# Tuning a minibinder against archease

The target was archease, a tRNA m5C methyltransferase chaperone from a Thermoplasmata archaeon.

Target sequence: MGIWATGGTPAELFEALGLGLFALQTDLRRVEAREERALSATGVDPISLTVAYLNQLLLLQTVEGFLVRSIEARPIGRPPTGVLASVSGEKYDPARHHLRIEVKAITLHDLVIDLERGRARVIVDI

Starting minibinder: SEIVARVKPRVEAKAKELGRKVIVEVRQLGKFLFVFLYPDDDDDDYYYEYTEEDNEFVQAILAAIAPIIREFGAVPIVVLLSHN

All structures and outcomes here come from model predictions, and none was measured experimentally.

## The binder's sheet

The first trial was F32->L, replacing a ring on the binder's second strand that lay against the target's helical E15, A16 and L19. Predicted affinity was far lower. Leucine kept only L19, suggesting that the broad ring was needed to cover this stretch of helix.

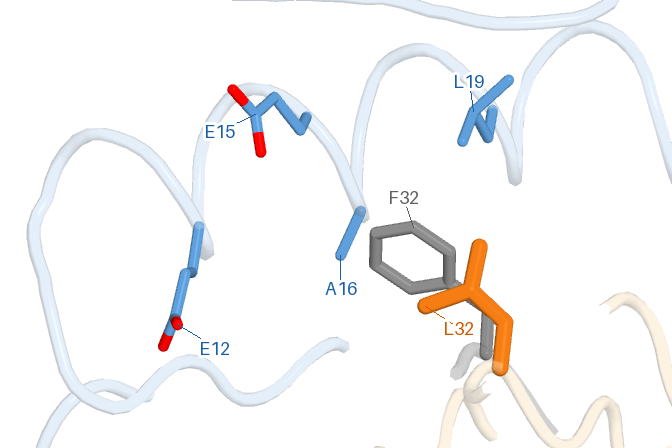
F32->L beside target E12, E15, A16 and L19, with the old side chain in gray, the new one in orange and target residues in blue. The close-ups each come from a single predicted structure, whose polar contacts are dashed; the text goes by what most predictions agree on, which may be fewer bonds.

Next came E49->S/V79->R/L81->M. The binder's E49 had grazed target H109, V79 had brushed G2 and L24, and L81 had rested on M1. The combination came out far behind in the prediction. The binder adopted a different pose, with R79 hydrogen-bonding to target S40 and neither other new residue holding a contact. A long, charged side chain may have fitted poorly near L24, though it was not tried alone.

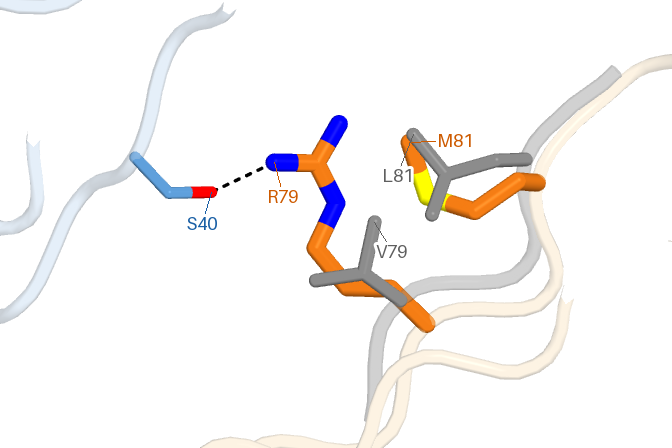
V79->R/L81->M with target S40, the old binder overlaid on the new pose.

Y38->N removed a second-strand tyrosine that leaned on target R100 and hydrogen-bonded to it. This was expected to help, and it became the best design so far. Asparagine made no lasting contact, so the contacts did not explain the gain.

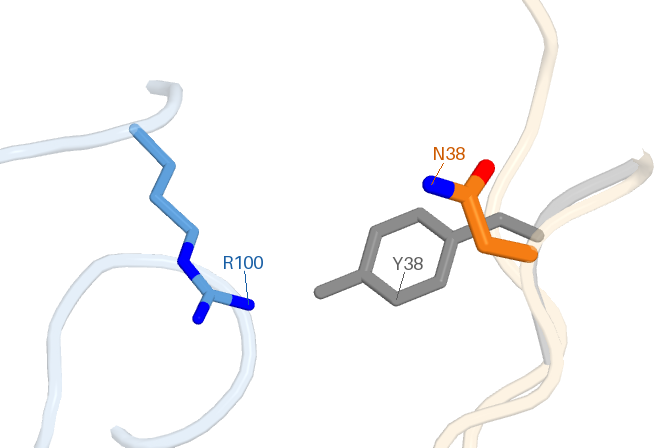
Y38->N near target R100.

F32->M/F36->L/L62->H altered the binder's ring over target E15, A16 and L19, another ring against A23, and a helical leucine that skimmed T6. Together they were predicted to be severely damaging. The model could not place the binder with confidence. Losing both rings plausibly weakened the hydrophobic face, but no single substitution could be blamed.

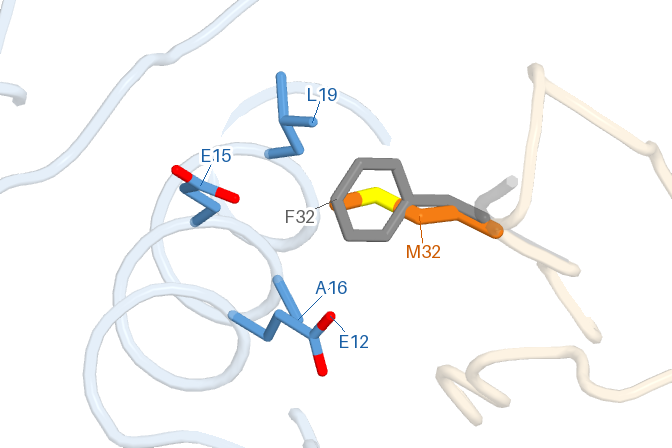
F32->M with target E12, E15, A16 and L19.

L80->Y changed a residue on the binder's third strand that touched target W4 and paired its backbone with G2. Predicted affinity was essentially unchanged, and leucine stayed. Tyrosine preserved both interactions, so its extra bulk apparently added little.

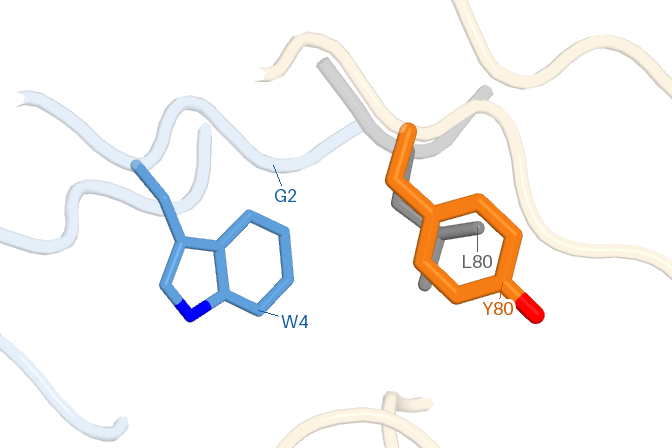
L80->Y beside target G2 and W4.

On the binder's first strand, L29->K replaced a leucine nestled against target L28 and R69. This was expected to reduce affinity sharply. Lysine lost L28 and brought a positive charge close to R69, making repulsion a likely cause.

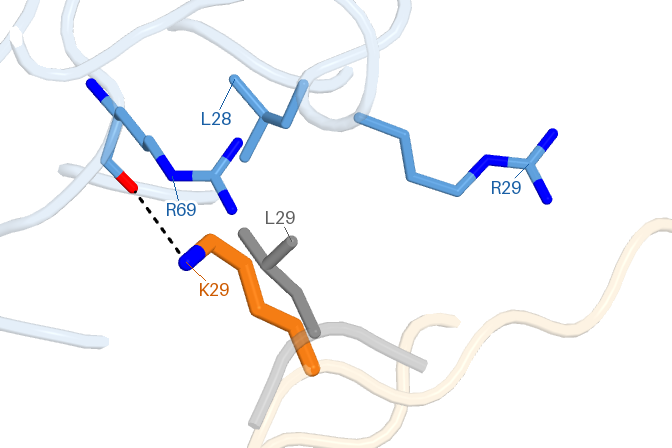
L29->K among target L28, R29 and R69.

F34->Y added a hydroxyl to the second-strand ring covering target L19 and A23. It came out far behind in the prediction. Both contacts survived, leaving no obvious explanation, although a hydroxyl can be costly to bury on a nonpolar surface.

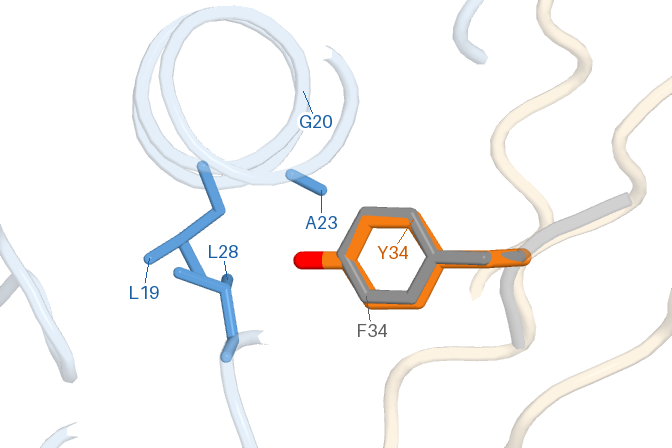
F34->Y with target L19, G20, A23 and L28.

## Along the target's first strand

Y50->N shortened a binder loop residue that lay against target W4 and I123. The substitution was predicted to be tolerated, with no clear gain, and was not kept. Asparagine lost those contacts, but the binder's T51 gained a hydrogen bond to target D110 and its N55 settled against R121, perhaps compensating.

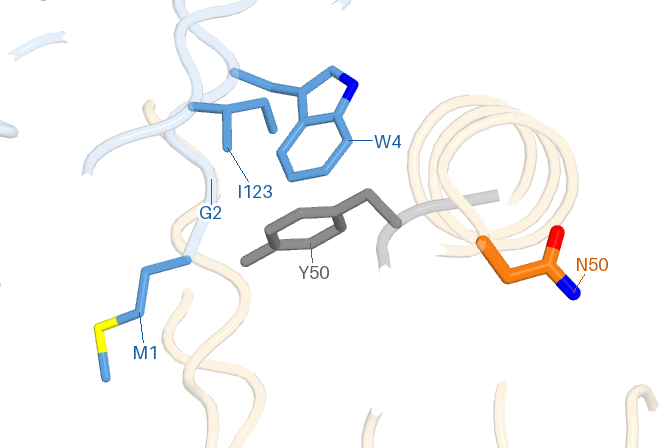
Y50->N near target M1, G2, W4 and I123.

I77->P put proline into the binder's third strand, where isoleucine had touched target A16. Predicted affinity held about level, and isoleucine stayed. The pose shifted, leaving proline in light contact with target T6, G7 and E12. The original backbone pairing with G2, W4 and T6 gave way to pairing between binder V78 and target T6, while binder V79 took over A16. The strand seemed to accommodate proline by slipping along its partner.

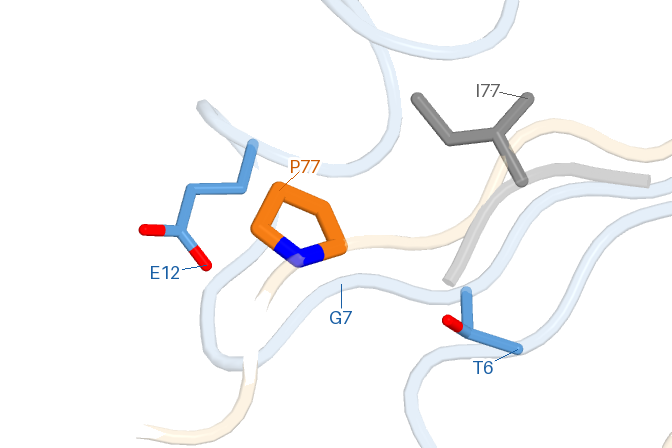
I77->P with target T6, G7 and E12, the old binder overlaid on the new pose.

In L29->M/V78->W/L80->I, the binder's L29 had touched target L28 and R69, V78 had paired with the backbone of W4, and L80 had paired with G2 while touching W4. Predicted affinity was much lower. Methionine kept its neighbors, and tryptophan kept its pairing while reaching target I3, A16 and L17. Isoleucine, however, traded G2 and W4 for M1 and L24. The bulky tryptophan may have distorted the strand, but its effect was not isolated.

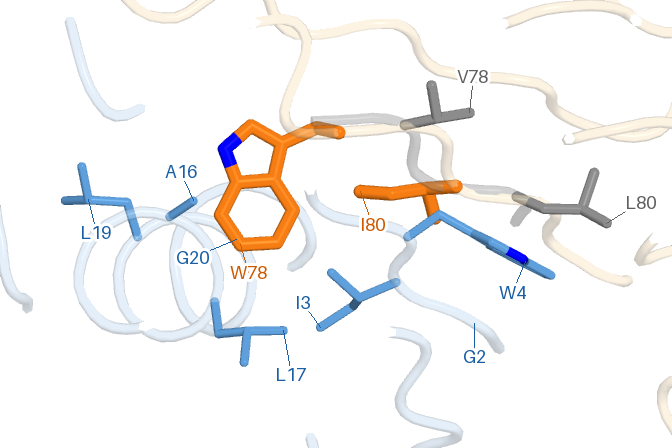
V78->W/L80->I around target G2, I3, W4, A16, L17, L19 and G20.

## The target's helices and nearby charges

R27->E/N38->Y/V79->L changed a residue on each of three binder strands. R27 had touched target R29 and sat near R100, both positive like itself; N38 had no stable partner; and V79 only brushed G2 and L24. The set was expected to enhance affinity and became the best design so far.

E27 formed salt bridges with both target arginines, despite lying near D27. L79 reached target I3, G20 and L24, while the restored Y38 made no lasting contact. Better charge matching and fuller hydrophobic packing were both plausible reasons, and the trial could not separate them.

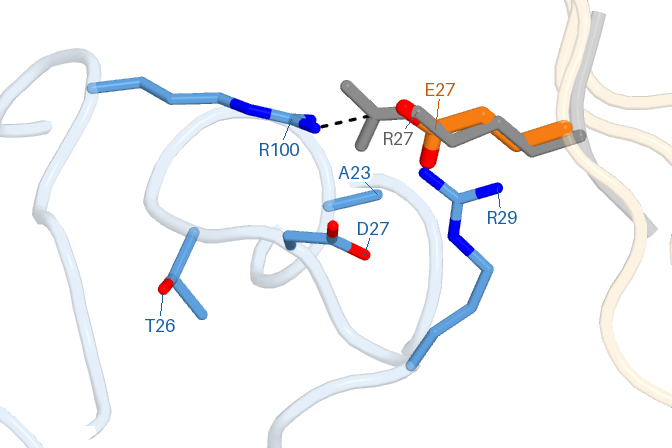
R27->E with target A23, T26, D27, R29 and R100.

L29->I/F32->E/D54->T followed. The binder's L29 had contacted target L28 and R69, F32 had covered A16 and L19, and helical D54 had grazed W4. The combination was expected to hurt. Isoleucine exchanged target R69 for R29, and threonine rested on W4. Glutamate lost A16 and sat near the negative E15, a likely contributor given the earlier cost of replacing this ring.

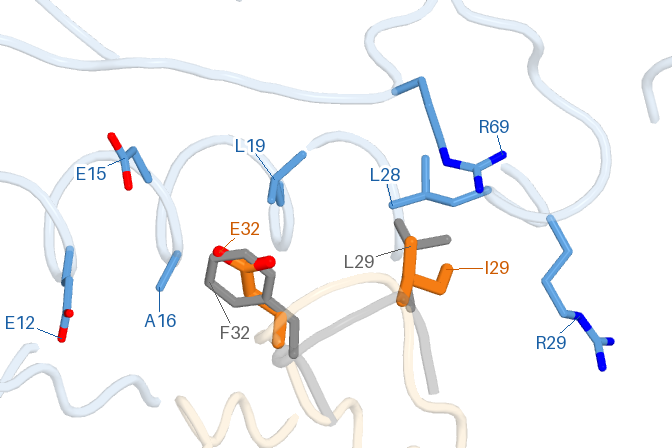
L29->I/F32->E with target E12, E15, A16, L19, L28, R29 and R69.

## Around the ends of the target chain

S82->P changed a loop residue just past the binder's third strand that had only lightly touched target M1 and I126. It was predicted to be advantageous and became the best design so far. Proline nestled against target M1, I101 and I126. The binder's Y48 also reached M1, and its Y50 touched H109 and hydrogen-bonded to D110. A rigid, nonpolar ring probably suited this hydrophobic patch and steadied the loop.

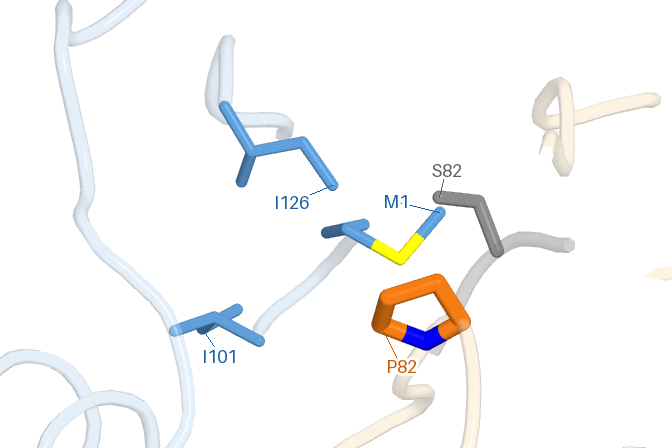
S82->P beside target M1, I101 and I126.

F34->M/Y48->E/L81->I replaced the binder's ring over target L19, A23 and L28, its loop tyrosine on M1, and its leucine against L24. Predicted affinity was lower. Methionine retained only A23 and glutamate had no steady partner, though isoleucine touched both M1 and L24. Thinner aromatic coverage may have been responsible.

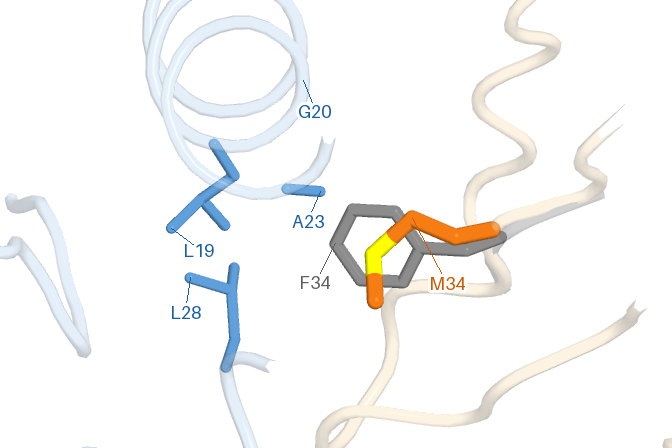
F34->M near target L19, G20, A23 and L28.

P82->R exchanged the binder's proline on target M1, I101 and I126 for a long, charged side chain. It came out behind in the prediction. Arginine held no contact, and the interactions that binder Y48 and Y50 had gained alongside proline disappeared. This supported the idea that the patch preferred a compact, nonpolar partner.

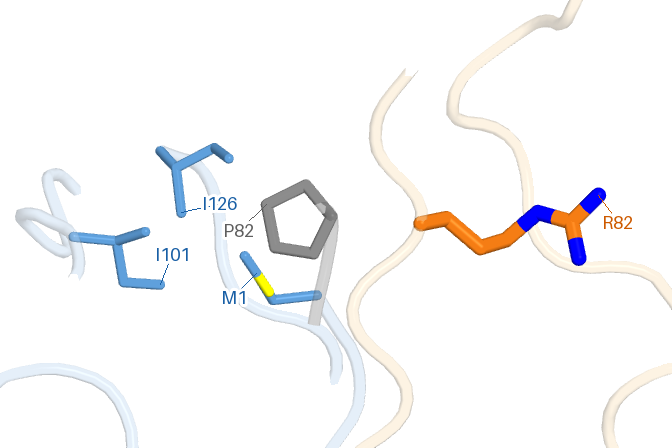
P82->R with target M1, I101 and I126.

## The rim of the interface

K31->S/F32->I/Y50->L altered a binder loop lysine salt-bridged to target E12 and E15, the ring over E15, A16 and L19, and the tyrosine spanning W4, H109, D110 and I123. Predicted affinity fell steeply. Serine lost the salt bridges, isoleucine kept only L19, and leucine kept only W4 and I123. Position 32 was a strong suspect, since leucine alone there had shown a similar loss, but the other changes could have contributed.

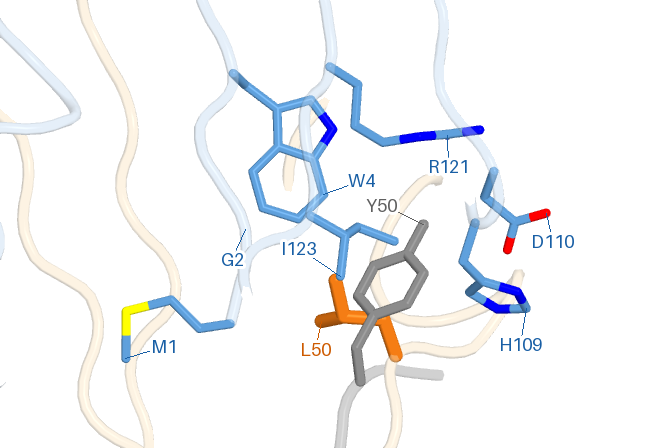
Y50->L among target M1, G2, W4, H109, D110, R121 and I123.

L29->E placed an acid where the binder's leucine had touched target L28 and R69. It was expected to make little difference, and leucine was retained. Glutamate gave up that packing for a salt bridge with R69, apparently an even trade. The contrast with lysine suggested that the sign of the charge mattered here.

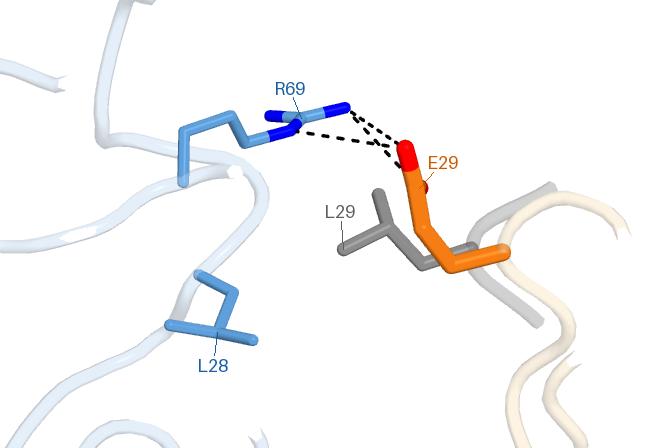
L29->E beside target L28 and R69.

F36->Y added a hydroxyl to the binder ring touching target A23 and R100. The prediction put it about even, so phenylalanine remained. Tyrosine kept A23 but lost R100. This position may have offered more room or access to water than position 34.

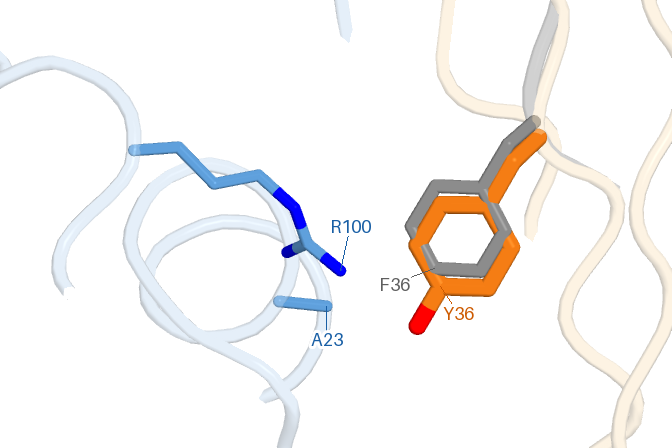
F36->Y near target A23 and R100.

E52->D shortened an acidic residue in the binder's second helix that lay close to target D110. Predicted affinity hardly moved, and glutamate stayed. Aspartate left the same like charges side by side, which probably explained the similar result.

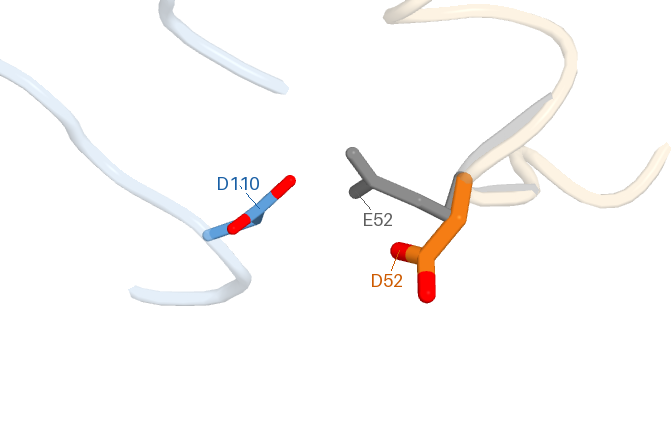
E52->D next to target D110.

## What the target wants

The best design overall carried R27->E/V79->L/S82->P, with position 38 back at its original tyrosine. It came out far ahead of the start in the prediction, with a confidently modelled interface.

Final sequence: SEIVARVKPRVEAKAKELGRKVIVEVEQLGKFLFVFLYPDDDDDDYYYEYTEEDNEFVQAILAAIAPIIREFGAVPIVLLLPHN

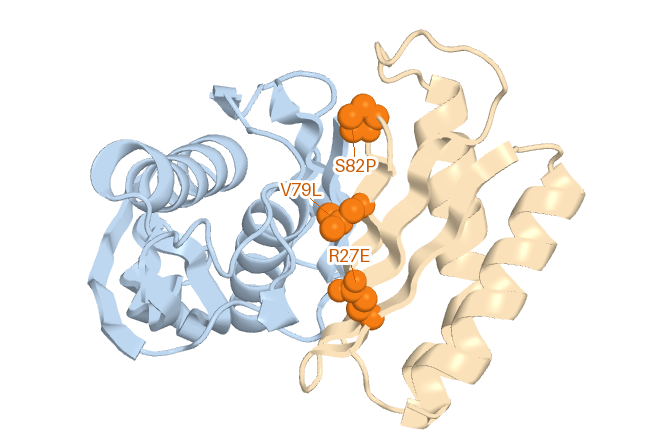
The final complex, with the target in pale blue, the binder in pale orange and side chains that differ from the start as orange spheres.

The predictions favored a binder that paired the backbone of positions 76, 78 and 80 with target T6, W4 and G2, and covered the neighboring helix with nonpolar side chains. Phenylalanine was preferred at binder positions 32 and 34, while 36 and 80 also accepted tyrosine. Proline at 82 suited target M1, I101 and I126. Leucine at 79, facing target I3, G20 and L24, and glutamate at 27, facing R29 and R100, were favored as part of one combined change. Binder position 29 accepted either leucine or glutamate beside target R69.

The predictions argued against positive charge at binder positions 29 and 82, and probably 79, and against adding a hydroxyl at 34. Above all, they favored keeping the ring at 32, since every design that replaced it fell behind.